Minibinder mutations against a putative YhgA-like transposase

The target is a putative transposase (YhgA-like domain-containing protein) from Lachnoclostridium.

Target sequence: MDLINTEEYPQADRQYKDRLFRFIFQRPADLLDLYNAVNGTDYSDPGALECETVMLNINYGHNRALMEKCRRLKEYAIFVATVRENLERPLPLREAVAEAVDTCIENNALRDILLEQKAEVIQMVLETFDQEKYEKAMHQEGYEDGYQDGRRDLLRELIQKKLAKGRSIEAIAGELEVAPETVQELAKQT

Starting binder: NNGEFKKISEDIFTYTASAEKGDFLLVFFLNLKKKKLILLFQADDDELIKKIEEKYEEAEEEFKEKIKKITNEEEVEKFFEEAHEIFDEIFEQ

Co-folded model of the target and the binder:
Amino acid sequence: MDLINTEEYPQADRQYKDRLFRFIFQRPADLLDLYNAVNGTDYSDPGALECETVMLNINYGHNRALMEKCRRLKEYAIFVATVRENLERPLPLREAVAEAVDTCIENNALRDILLEQKAEVIQMVLETFDQEKYEKAMHQEGYEDGYQDGRRDLLRELIQKKLAKGRSIEAIAGELEVAPETVQELAKQT
Amino acid sequence: NNGEFKKISEDIFTYTASAEKGDFLLVFFLNLKKKKLILLFQADDDELIKKIEEKYEEAEEEFKEKIKKITNEEEVEKFFEEAHEIFDEIFEQ
Repeated sequence: MDLINTEEYPQADRQYKDRLFRFIFQRPADLLDLYNAVNGTDYSDPGALECETVMLNINYGHNRALMEKCRRLKEYAIFVATVRENLERPLPLREAVAEAVDTCIENNALRDILLEQKAEVIQMVLETFDQEKYEKAMHQEGYEDGYQDGRRDLLRELIQKKLAKGRSIEAIAGELEVAPETVQELAKQT
Repeated sequence: NNGEFKKISEDIFTYTASAEKGDFLLVFFLNLKKKKLILLFQADDDELIKKIEEKYEEAEEEFKEKIKKITNEEEVEKFFEEAHEIFDEIFEQ
């Protein structure tokens, strides 16, 4: 009842950020560019005769000024965000990662690296997952929760299409084999 | 332990690491000449982000004292490894 720990889920996809960052920033020149971009931000201490330390959050959506000064970091953040989004969908792990690569190529994020080394990037990300543990966790929890969430999203999409064709709530409920109250509730959400 | 140490210019060193037990990325830069430490971090979980920020606040003065004493590359690498272990403490409770 209260023994289920959702923190078990994140373990299946952890540590790919490190491997990916190292791969994307493997060239010293790219790391130096990142270092210089950070030093170009406006956090300076005018009295800094002492040691200086600073910590910055580089999750997507944070430190926009840094992201604009270091294109490689921005593109890395976009790729990580795209992988994360795909992993929230009921997709096989390899497909989720491969689609993230394709999306980023299309959107010109890390395009140079991904066009040249698509298979290597996919393999490197996949190697950081425990494939068997990930698939077991997705199967166990995705079967129950993903089925209900996916069914709800699909129903919402189908309801909107049928409403656009002029069908009544009652007709839609009959066609989808759900209660009219459910159709009304889902129809109100755009 | 599993960090990647690099010298990227005459005075600038970097170290890329993740937690042994948690899902976060840490990237350290140290300018040895200026005694300047930059730490970048990335984590998906808001509670983990808060713990990383709290750990940094607790350790900041210790980091400053240690980097004042660093004079060579070997000591930089040792510092990075020690700093990494401090962040791993988040998972030791």

All structures and binding effects here are predicted, not measured in experiments.

The first mutant is F41Y/Y56P. Binder F41, in strand 4, lies against target M55, L56 and N57 and pairs its backbone with L56 and I58. Binder Y56, in helix 2, hydrogen bonds to target T53 and V54 and touches M55. Predicted binding is improved, and this mutant becomes the baseline. Y41 keeps the same contacts, while P56 has no lasting contact with the target. The contacts do not explain the gain, and neither mutation can be credited alone.

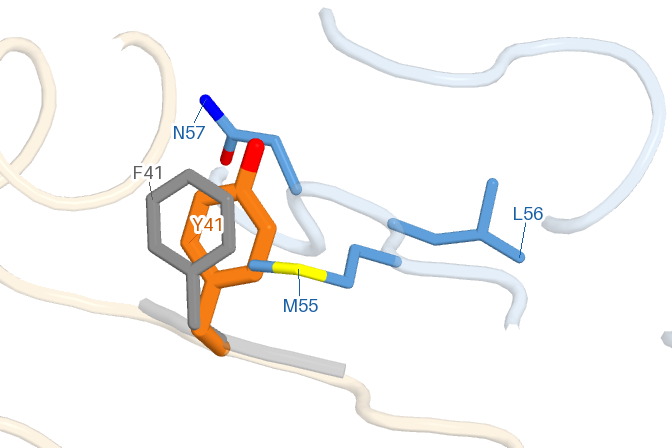
F41Y beside target M55, L56 and N57, with the old side chain gray, the new one orange and target residues blue. Dashes in these pictures mark polar contacts in a single prediction; some don't hold up in repeat predictions, and the text doesn't count them.

K21L/K68E changes a binder loop lysine that makes no stable target contact and a helix 2 lysine that rests on target C51. Predicted binding is essentially unchanged, so the baseline stays. L21 also stays clear of the target, and E68 only grazes C51. Both lysines seem to contribute little, although opposing effects could cancel.

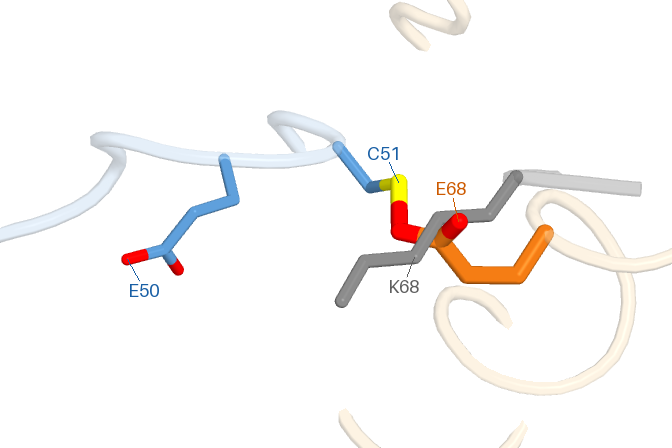
K68E with target E50 and C51.

A19E alters a binder loop residue whose backbone hydrogen bonds to target Q15. By the model, the mutant is about as likely to bind as the baseline, and it is not kept. The bond to Q15 disappears, as do the contacts of binder K6 with target Q26 and binder I8 with target P28 and L32. These may be dispensable.

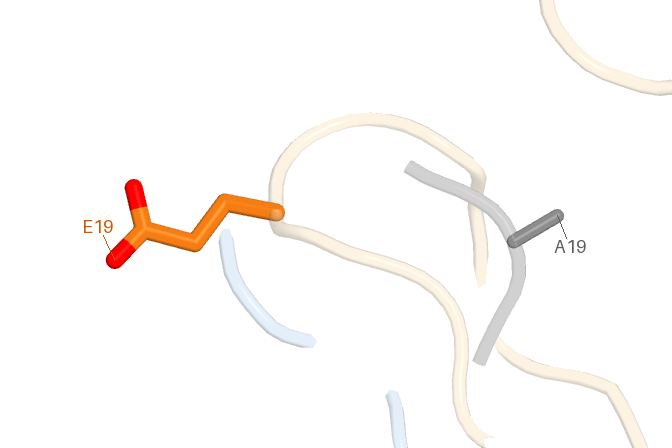
A19E, with the old binder laid onto the new pose and no target residue near enough to draw.

In L25K/D44E, the binder's strand 3 leucine starts out packed against target K17, D18, F21 and Y76, and its loop aspartate forms salt bridges with target K17 and R84. The pair is computed to be strongly unfavorable and is dropped. E44 preserves both salt bridges. K25 gains one with D18, but loses K17 and Y76 and brings its positive charge near target R22. Putting a charge into a partly aromatic patch is the likelier cause, though the mutations are not tested separately.

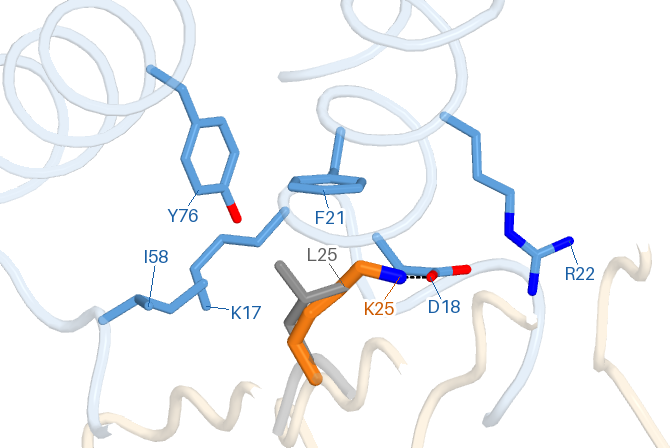
L25K among target K17, D18, F21, R22, I58 and Y76.

A17M enlarges a binder strand 2 residue that only brushes target D18 and R22. It underperforms the baseline in silico and is set aside. Methionine makes no more contact than alanine, while nearby binder D23 and L25 lose their packing on target Q15 and K17, respectively. The extra bulk may unsettle the neighboring loop.

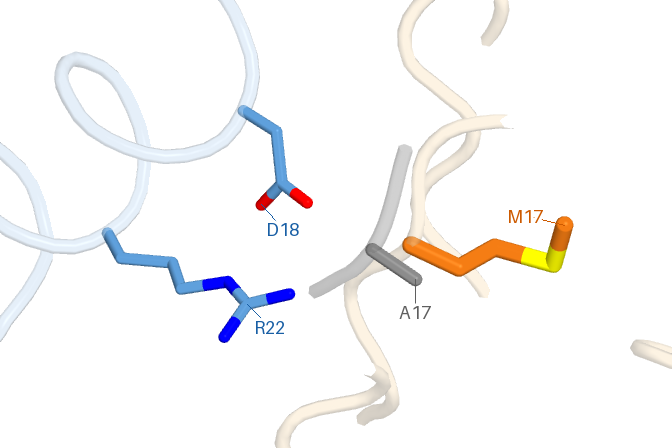
A17M near target D18 and R22.

A43T sits in the binder loop after strand 4, where the alanine backbone hydrogen bonds to target N59. The mutation is expected to help and joins the baseline. T43 keeps that bond. Binder D46 gains a salt bridge with target R84, and binder L40 and E60 reach target V38 and T53, although K6 and I8 in binder strand 1 lose contacts. The branched threonine may steady the loop so that D46 can meet R84.

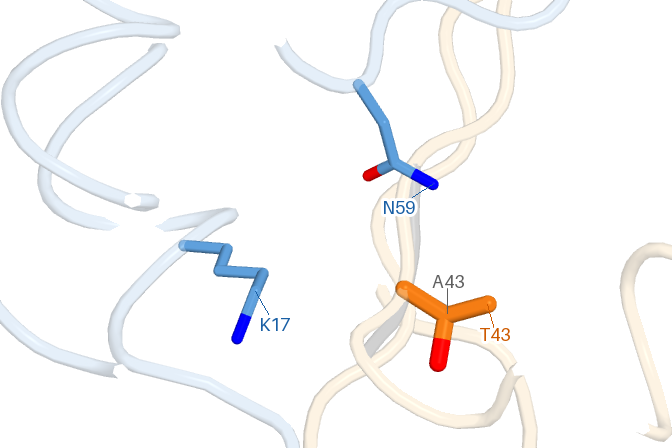
A43T with target K17 and N59.

K51E reverses a charge in binder helix 1, at a position with no persistent target contact. This mutant outperforms the baseline in silico and replaces it. E51 does not engage the target either, but binder K6 regains its bond to target Q26, binder I8 returns to P28 and L32, and binder L40 leaves V38. Any benefit is probably indirect, perhaps through overall charge or helix stability.

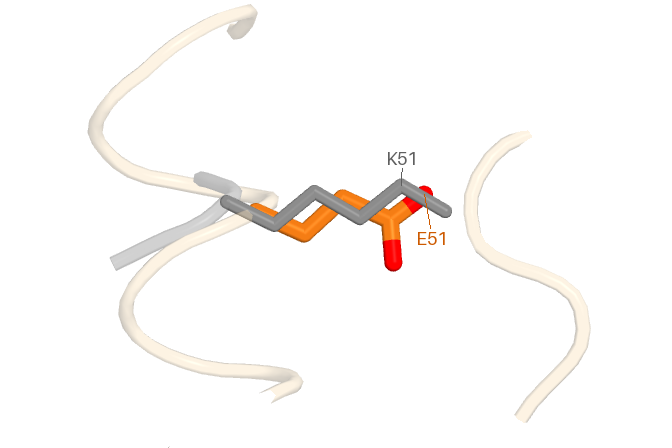
K51E, with no target residue close enough to show.

Q42L replaces a binder strand 4 glutamine that nestles among target K17, I58, N59, Y76 and V80 and hydrogen bonds to Y76. The mutant is far less likely to bind, by the model, and is discarded. It yields no reliable bound structure, so its contacts cannot be read. Leucine cannot make the hydrogen bond and branches closer to the backbone, which suggests that this pocket needs a slender side chain with a polar tip.

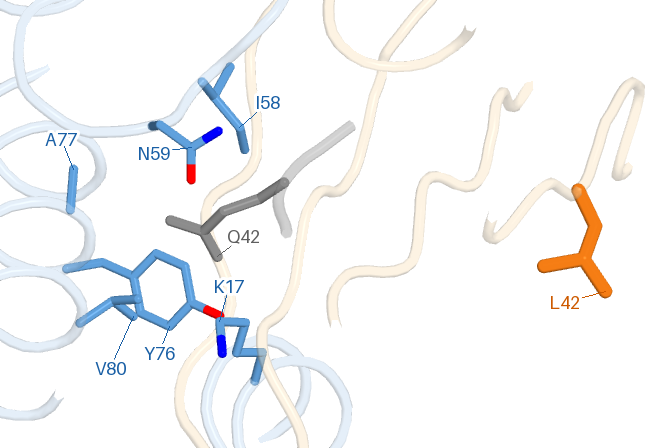
Q42L laid onto the earlier design's pose, with target K17, I58, N59, Y76, A77 and V80.

E4D shortens a binder strand 1 side chain that lies against target R22. It is expected to make no real difference, and the baseline keeps E4. Aspartate still touches R22 and retains the negative charge, so either length seems to suit the arginine.

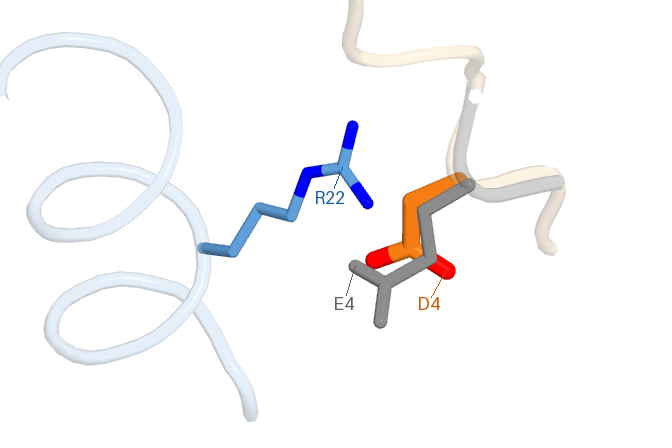
E4D next to target R22.

E4M/K68Q changes the same glutamate on target R22, along with binder K68, which by now has no regular target contact. Predicted binding is sharply reduced, and neither mutation is retained. M4 still touches R22 and Q68 meets target C51, but binder G22 and D23 lose their contacts with target Q15, and D23 its bond to the K17 backbone. Given the earlier results at both positions, removing the acid beside R22 is a plausible cause, but the pair cannot establish this.

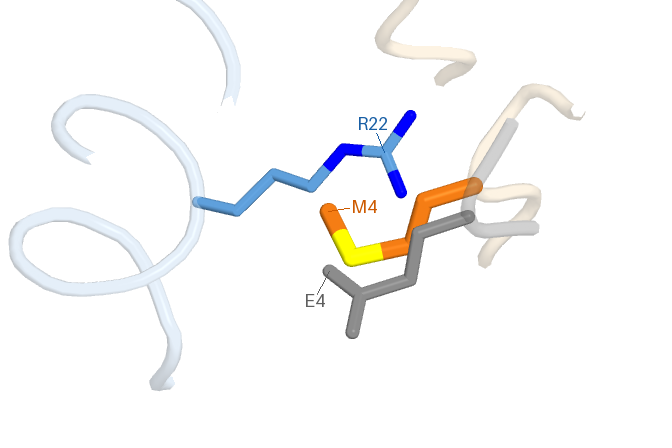
E4M next to target R22.

L40A trims a binder strand 4 leucine that fits against target L34, L56 and I58. It is expected to hurt badly, so the leucine stays. Alanine reaches only I58, and binder D23 and F24 also lose contacts at target K17, T128 and Q15. The small side chain probably leaves a hydrophobic hollow unfilled.

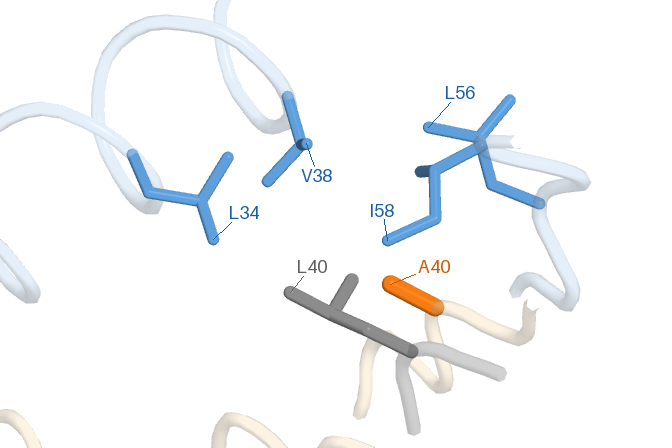
L40A with target L34, V38, L56 and I58.

S18E changes a binder strand 2 serine that touches target Q15 and hydrogen bonds to target D18 through both side chain and backbone. The mutation is computed to be unfavorable and is not adopted. E18 still touches Q15, but loses both bonds and places its negative charge close to D18. Repulsion where a hydroxyl had donated a hydrogen bond is the likely reason.

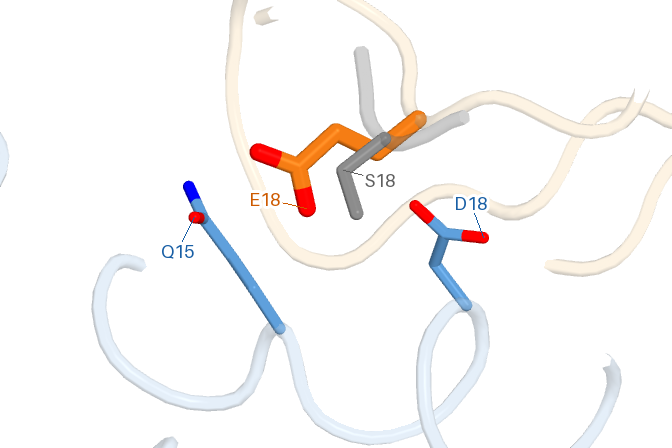
S18E beside target Q15 and D18.

D23S/L40F changes two binder contacts. The loop residue D23 touches target Q15 and T128 and holds K17 by a salt bridge and a bond to its backbone, while L40 lies on target L34, L56 and I58. The mutant underperforms by a wide margin in silico, and the baseline stands. S23 touches target R14 and hydrogen bonds to K17, but cannot form the salt bridge. F40 keeps the leucine's partners and adds target V38 and L66. The lost charge, crowding by the ring, or both could be responsible.

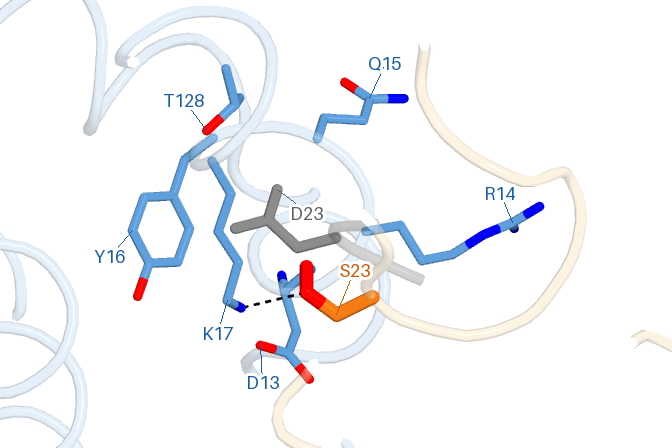
D23S with target D13, R14, Q15, Y16, K17 and T128.

K21P revisits the binder loop lysine that has no firm contact with the target. The model rates this mutant less likely to bind, and it is left out. P21 makes no contact either, but its neighbors G22 and D23 let go of target Q15, and D23 loses its bond to the K17 backbone. Leucine was tolerated here alongside K68E, so the problem is probably proline's constraint on the loop's shape.

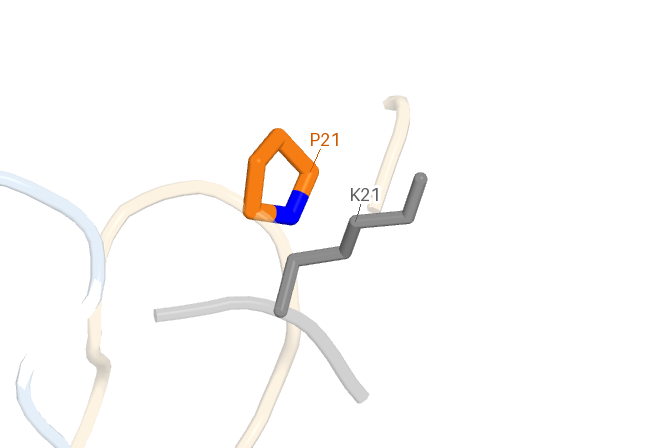
K21P, with no target residue within drawing range.

K6L replaces a binder strand 1 lysine that hydrogen bonds to the backbone of target Q26. Predicted binding is reduced, and the baseline is retained. L6 cannot make that bond and only skims target L31. Binder E4 gains a salt bridge with target R22, while binder D23 and F24 lose contacts. The Q26 bond also vanished in A19E and A43T without a predicted penalty, so its loss is at most a partial explanation.

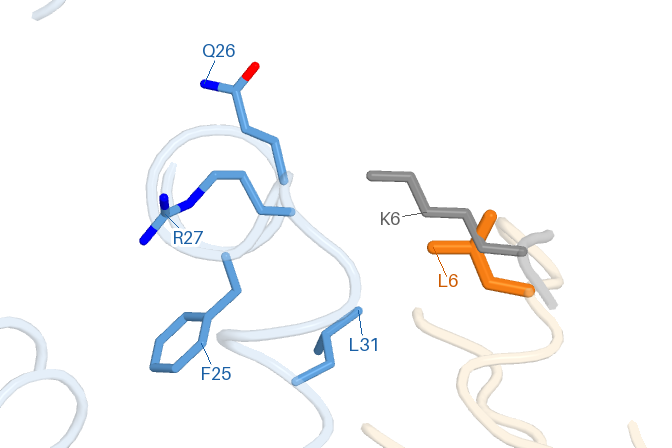
K6L with target F25, Q26, R27 and L31.

The best design overall is F41Y/A43T/K51E/Y56P. It is far more likely to bind than the starting binder, by the model, and its interface is predicted with confidence.

Final binder: NNGEFKKISEDIFTYTASAEKGDFLLVFFLNLKKKKLILLYQTDDDELIKEIEEKPEEAEEEFKEKIKKITNEEEVEKFFEEAHEIFDEIFEQ

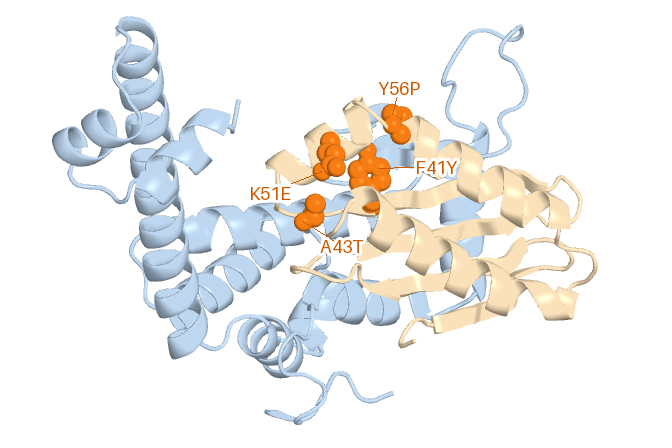
The final complex, with the target pale blue, the binder pale orange and side chains that differ from the start as orange spheres.

For this target, the predictions favor a binder whose strand 4 pairs backbone to backbone with target residues E52 to I58. On that strand, they favor leucine at 40 for the hydrophobic patch of target L34, L56 and I58, and glutamine at 42 to bond with target Y76. Binder position 41 is aromatic against target M55 both before and after mutation. With less certainty, because the evidence comes from paired mutations, they favor leucine at binder 25 against target F21 and Y76, aspartate at 23 for target K17, and an acid at 4 beside target R22.

The model also prefers the binder's small hydroxyl at 18 facing target D18, lysine over leucine at 6, threonine at 43 and glutamate at 51, and its best design presents D44 and D46 to target K17 and R84. It disfavors shrinking L40, making position 42 hydrophobic, placing an acid against target D18, and adding bulk at 17 or proline at 21, near the binder loop that holds target Q15 and K17.